# Minibinder substitutions against an Actinoplanes DUF1540 protein

The target is a DUF1540 domain-containing protein from unclassified Actinoplanes.

Target sequence: MTQMMAMPRVQTCTVSGCGYNHDGCTAFAITIGRASSACDTFIDTADKGGMGQAEAQVGACKRAECVHNTELECHAPSIAVGAGLDRADCLTFEAR

Starting binder: QSYDELLDGFLNAGSLLEQKQYGFMIVYMLFIGDRRIRRLAHDKIDDLYREKRKKGLSSPEDIKEVAKEIIAILEEFAKEYARNQ

In silico complex, binder last:
């Protein structure tokens, strides 16, 4: 899997209100959205979701203007997610 | 994880949130040889789950019905993947 798909890890996520955040992001893959680099996978719920381990990767990034984005995939070494203009933003975003 | 283990997790998931993540793992395993098909399948599945979340679906029956829709999507992309082999 890793050889054919070099998806960056979500190194940190400080959005404690997200249903996937249990000592880190437990989603398998997240999607970064079209507006303001928001994490589209974010869900405001107390219910637990995701996998058993906090090993999330960036599955898709729809923010084409980011320097790390190639064909709607993120190629940064890793990303950080936290509060920005939205409740959950990719803090690694950098406009071209 | 083997395909059988991923499918078991997908079919027995206790929430749409969990089910979606197993669905993504299956996409990435099934379509390992075609980056474009993996991404298109990922996006379509993600969009479907976003629609279901907006409707507030969460019951065990809802989870099973969504699983059928995801399987249909996977079968559709599997036909395209096979054409590229």

All structures here are predicted, and every effect on binding is computed from those models rather than measured.

## Y to R at position 28

Changing Y to R at position 28, in the binder's second helix, is computed to be unfavorable. An aromatic ring gives way to a flexible, positive side chain. Neither version docks reliably, so contacts cannot explain the drop, and the starting sequence remains the working design.

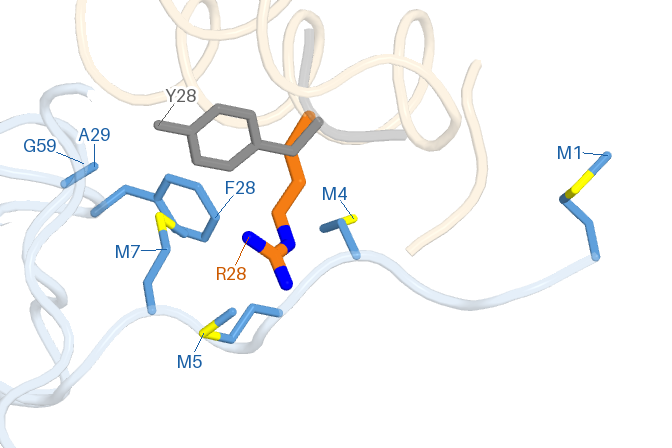
Y to R at position 28 near target M7, F28 and A29, with the old side chain gray, the new one orange and target residues blue. In every panel, a dashed line is a polar contact in that particular model; the text counts only contacts that most of the models share.

## I to L at position 32, R to F at position 39

With I to L at loop position 32 and R to F at position 39 in helix 3, the computed effect is neutral. One substitution reshapes a hydrophobic side chain and the other trades a charge for a ring. The binder's placement stays uncertain, and neither is kept.

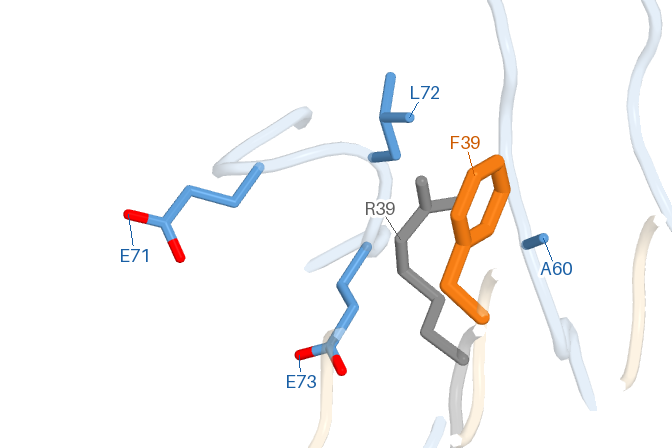
R to F at position 39, with target A60, E71, L72 and E73.

## R to W at position 38

R to W at position 38, also in helix 3, makes no real difference to the prediction. Tryptophan offers a broad surface for burial, but no convincing binding mode emerges and the working design stands.

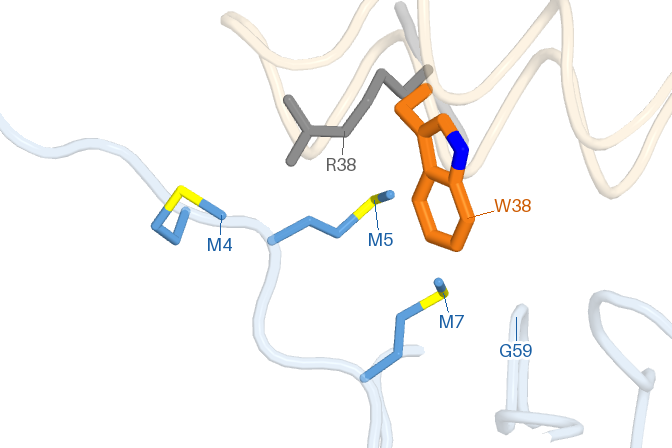
R to W at position 38, with target M4, M5, M7 and G59.

## M to I at position 25

Substituting M to I at position 25 in helix 2 is computed to be neutral. The side chain becomes branched and stiffer while staying hydrophobic. The complex is still poorly defined, so M25 stays.

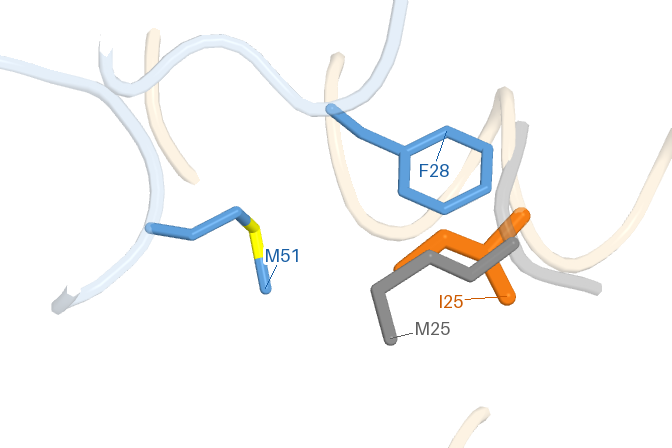
M to I at position 25, with target F28 and M51.

## R to S at position 35, R to Y at position 53

This candidate combines R to S at position 35 with R to Y at position 53, and the prediction is essentially unchanged. Removing these positive charges from helix 3 does not settle the binder on the target. Both arginines remain.

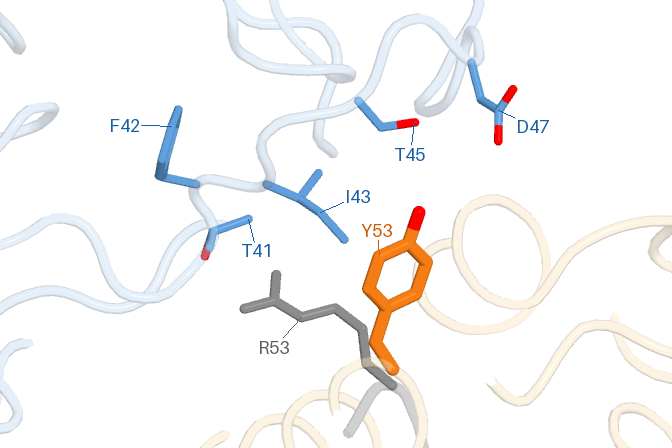
R to Y at position 53, with target T41, F42, I43, T45 and D47.

## L to M at position 17, D to H at position 46

Together, L to M at position 17 and D to H at position 46 are computed to be favorable, and the binder now has a credible docked position. In helix 2, M17 lies against target G19, Y20, I43 and G49. In helix 3, H46 meets target T31, D40 and T41, hydrogen bonding to both the side chain and backbone of D40.

An aspartate so close to target D40 would probably be repelled, whereas histidine can donate a hydrogen bond. This candidate cannot divide the credit between the substitutions, and both enter the working design.

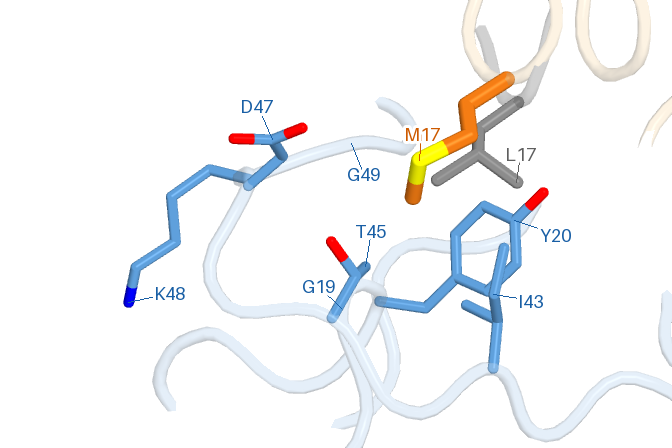
L to M at position 17, with target G19, Y20, I43 and G49.

## Q to N at position 21

Shortening the side chain in helix 2, Q to N at position 21, comes out as favorable in the calculation. Q21 hydrogen bonds to target Y20 and the backbone of target F28. N21 gives up Y20, keeps the F28 bond and adds one to the backbone of target T26, while still resting against target A27, F28 and M51.

The shorter amide seems better matched to this loop's exposed backbone, and its lower flexibility may make it cheaper to hold in place. N21 is carried forward.

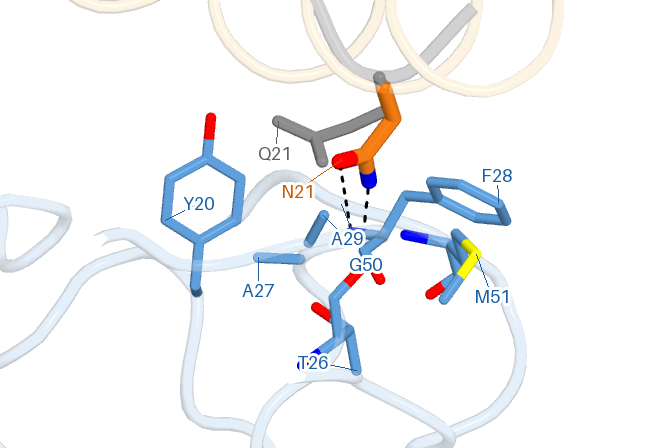
Q to N at position 21, with target Y20, T26, A27, F28 and M51.

## D to E at position 47, R to E at position 50

The pairing of D to E at position 47 and R to E at position 50, both in helix 3, is computed to be strongly unfavorable. Binder D47 forms a salt bridge with target R34, but E47 only grazes target K62. Binder R50, though close to the like-charged R34, bridges to target D40, and E50 replaces that attraction with acid facing acid. Binder F24 and Y28 also lose touch with target A29.

The charge reversal is a plausible cause, although it is not tested alone. Both substitutions are dropped.

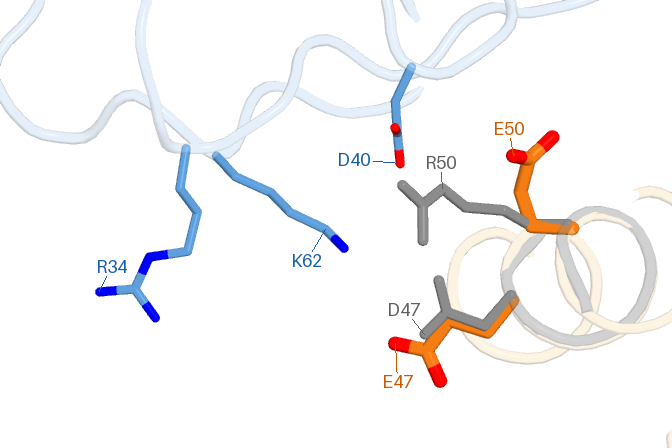
R to E at position 50 and D to E at position 47, with target R34, D40 and K62.

## M to L at position 17

Going back from M to L at position 17 is strongly unfavorable by computation. Leucine reaches the same target residues, G19, Y20, I43 and G49, and keeps the backbone hydrogen bond to Y20. Binder H46 even picks up contact with target T41.

The contacts do not explain the loss, though an unbranched, flexible methionine may fit this surface more comfortably. Because the substitution is made alone, it shows that M17 matters to the prediction, and M17 stays.

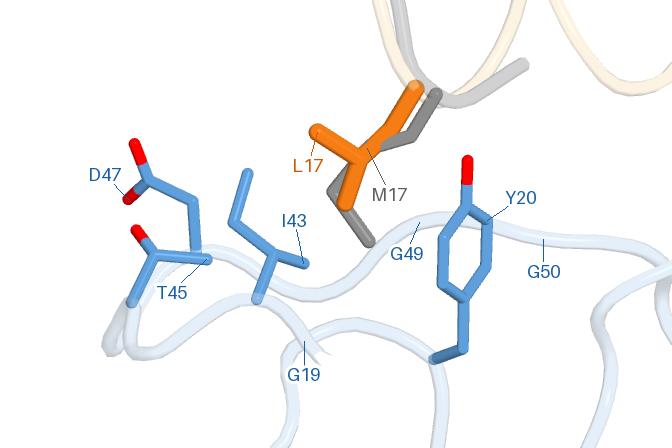
M to L at position 17, with target G19, Y20, I43 and G49.

## D to I at position 43

D to I at position 43 in the binder's third helix is computed to be favorable. The aspartate only brushes target A60 and K62, while isoleucine settles against target A60 and L72. A nonpolar side chain likely suits those neighbors better than a carboxylate, which is costly to strip of water.

Binder R39 also gains contact with target E71. Meanwhile binder N21 loses its bond to target T26, and binder F24 and Y28 slip off target A29. Despite those losses, I43 joins the working design.

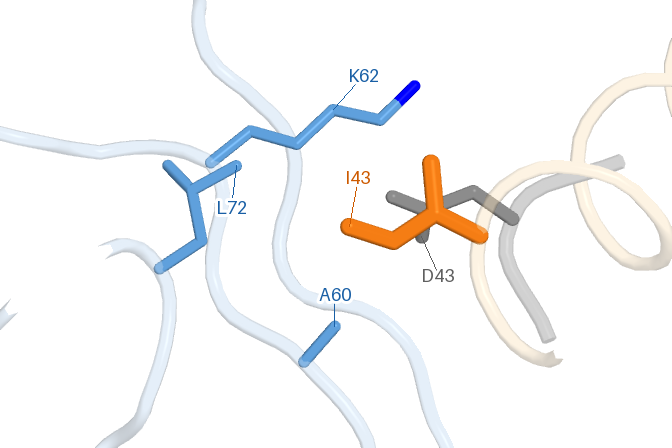
D to I at position 43, with target A60, K62 and L72.

## K to Q at position 20, I to K at position 71

Making K to Q at position 20 alongside I to K at position 71 has a neutral computed effect. In helix 2, glutamine skims target Y20 and T41 just as lysine does, and position 71 in helix 4 has no lasting contact either way. A new hydrogen bond from binder H46 to target T41 brings no clear benefit, and the pair is set aside.

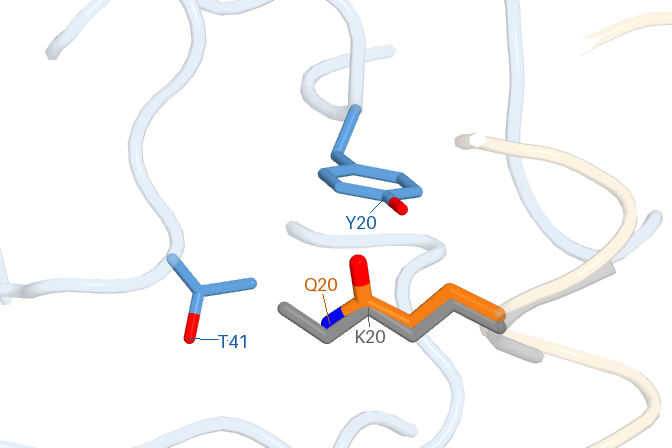
K to Q at position 20, with target Y20 and T41.

## D to N at position 34

The prediction is indifferent to D to N at position 34. This binder loop residue does not engage the target, with or without its charge. A salt bridge appears between binder R39 and target E71, but the working design keeps D34.

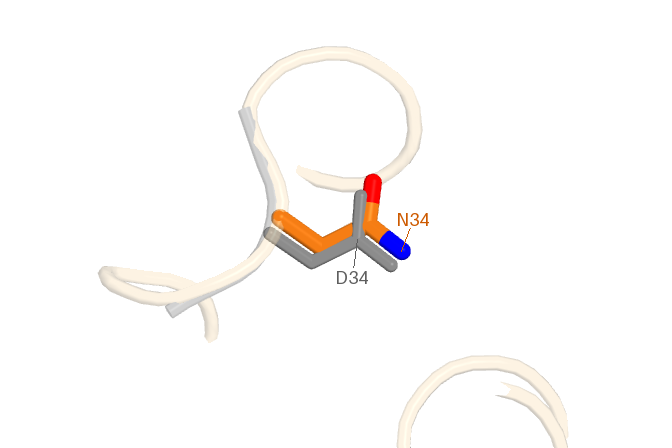
D to N at position 34, with no target residue near enough to draw.

## K to Q at position 20, F to L at position 24

A candidate with K to Q at position 20 and F to L at position 24 is computed to be favorable. Where K20 scarcely reaches the target, Q20 now hydrogen bonds to target Y20. One helical turn along, L24 leans on target F28 as F24 does. Binder N21 regains its bond to the target T26 backbone and H46 contacts and hydrogen bonds to target T41, although binder I43 loses target L72.

Q20 brought no gain when paired with K71, so the smaller leucine may be letting helix 2 seat differently. L24 is not tested alone, however, and both substitutions are kept.

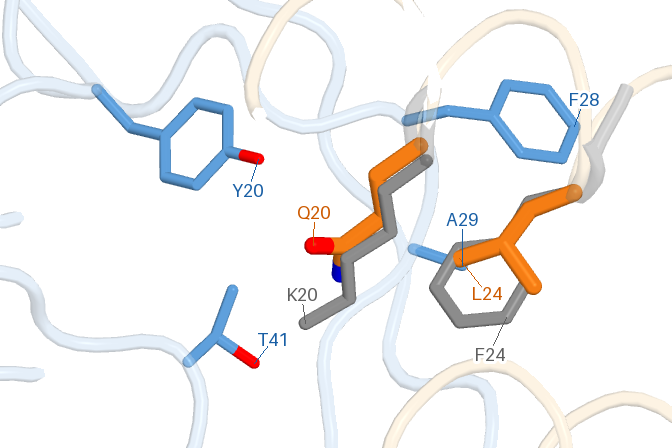
F to L at position 24 and K to Q at position 20, with target Y20, F28, A29 and T41.

## D to N at position 34, D to E at position 62

Combining D to N at position 34 with D to E at position 62 is neutral in the calculation. Neither the loop site nor the helix 4 site holds any contact with the target, which fits the lack of effect. Neither substitution is adopted.

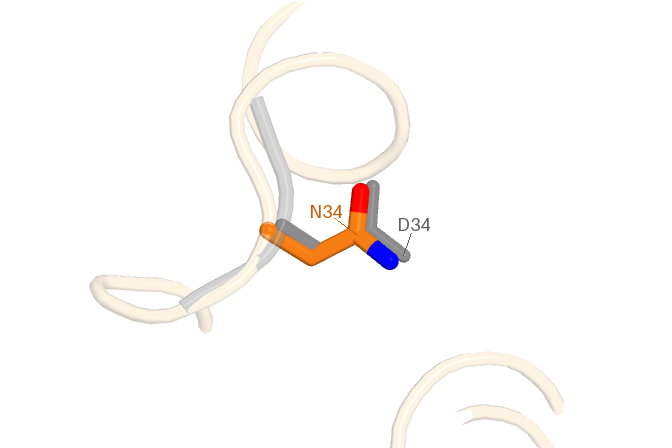
D to N at position 34, where no target residue is within drawing range.

## M to F at position 17, Y to D at position 81

For M to F at position 17 plus Y to D at position 81, the computed result is strongly unfavorable. F17 retains methionine's neighbors and extends to target T45 and K48, but the backbone hydrogen bond to target Y20 disappears, as does binder N21's bond to target T26.

The rigid ring may be displacing helix 2. Position 81 does not engage the target, but an aspartate there could weaken helix 4, so the cause is uncertain. The working design is unchanged.

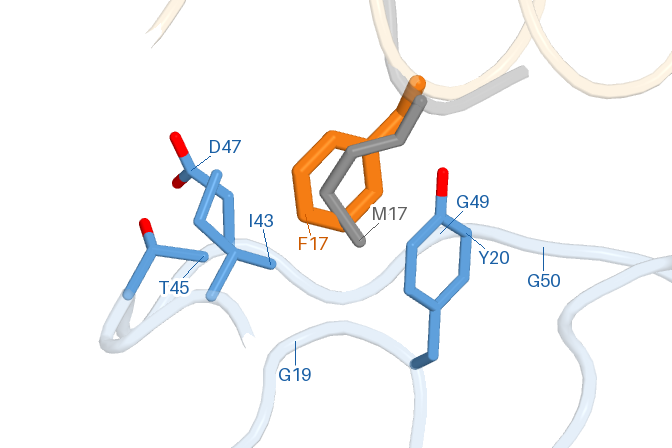
M to F at position 17, with target G19, Y20, I43, T45 and G49.

## M to V at position 17, L to M at position 24

M to V at position 17 with L to M at position 24 is computed to be strongly unfavorable. V17 keeps target Y20 and G49, including the backbone bond, but no longer reaches target G19 or I43. M24 contacts target F28 much as leucine does, while binder N21 loses target M51.

Valine is short, branched and a poorer helix former. With leucine and phenylalanine also faring badly, the site appears to want methionine's slender reach, though M24 may share in this loss. Both are discarded.

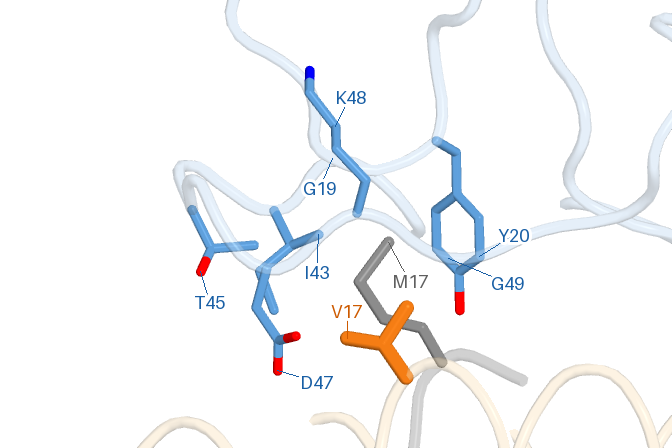
M to V at position 17, with target G19, Y20, I43 and G49.

## I to V at position 70

Trimming I to V at position 70 leaves the computed result about where it was. This helix 4 residue makes no persistent target contact in either form, and I70 is retained.

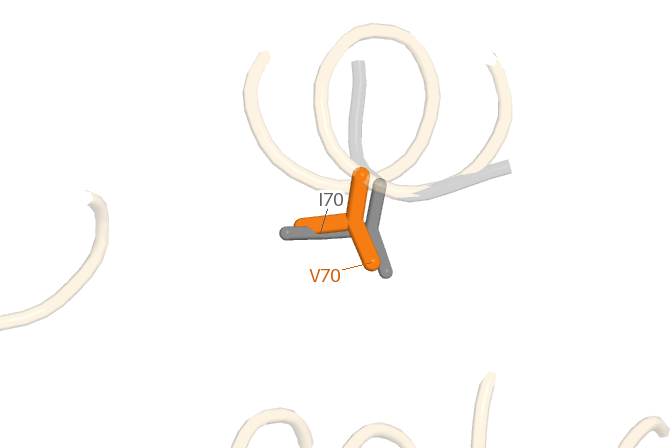
I to V at position 70, with no target residue close enough to appear.

## H to N at position 42, D to Y at position 47

In helix 3, H to N at position 42 and D to Y at position 47 are jointly computed to be unfavorable. N42 preserves histidine's hydrogen bond to target T31 and contact with G59, and adds a bond to the target I30 backbone, but loses A29. Binder D47 by now bridges to target K62, whereas Y47 finds no stable partner.

Binder L24 also leaves target F28. New contacts from binder H46 to target A29 and I30, and from binder I43 to target K62, evidently do not compensate. The lost salt bridge may contribute, but it is not isolated, and neither substitution is kept.

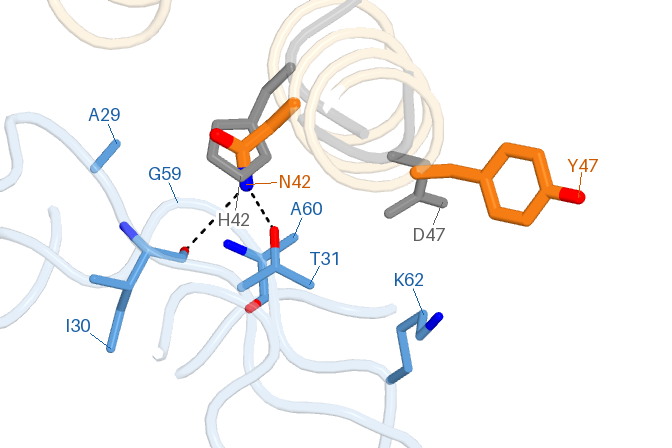
H to N at position 42 and D to Y at position 47, with target A29, I30, T31, G59 and K62.

## The final design and what the target wants

The best design carries M17, Q20, N21, L24, I43 and H46. It is computed to be far more favorable than the start, with a confidently predicted interface.

Final binder: QSYDELLDGFLNAGSLMEQQNYGLMIVYMLFIGDRRIRRLAHIKIHDLYREKRKKGLSSPEDIKEVAKEIIAILEEFAKEYARNQ

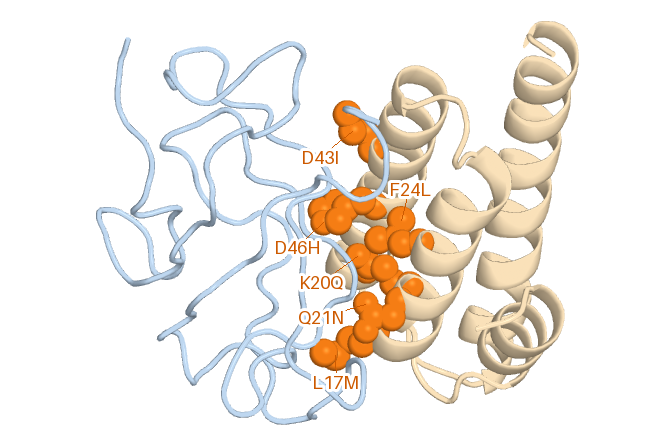
The final complex, with the target pale blue, the binder pale orange and side chains that differ from the start as orange spheres.

The predictions favor a binder that lays helices 2 and 3 across the target's loops. On helix 2, the best-supported choices are methionine at position 17, against target G19, Y20, I43 and G49, and a short amide at position 21, bonding to the backbone of target T26 and F28. Binder Q20 bonds to target Y20, while binder L24, M25 and Y28 gather hydrophobic surface around target F28.

On helix 3, the models favor a nonpolar residue at position 43 beside target A60, with histidines at 42 and 46 bonding to target T31 and, for H46, T41. Complementary charges complete the interface: binder R35 and R39 pair with target E73, binder D47 with target K62, and binder R50 with target D40. Binder R53 rests on target I43. These charges and histidines are never varied singly, so their individual value is less certain.

The predictions argue against branched or aromatic residues at position 17, acids facing target D40, and probably the loss of D47. The tested substitutions in the binder's loop and helix 4 offer no computed gain.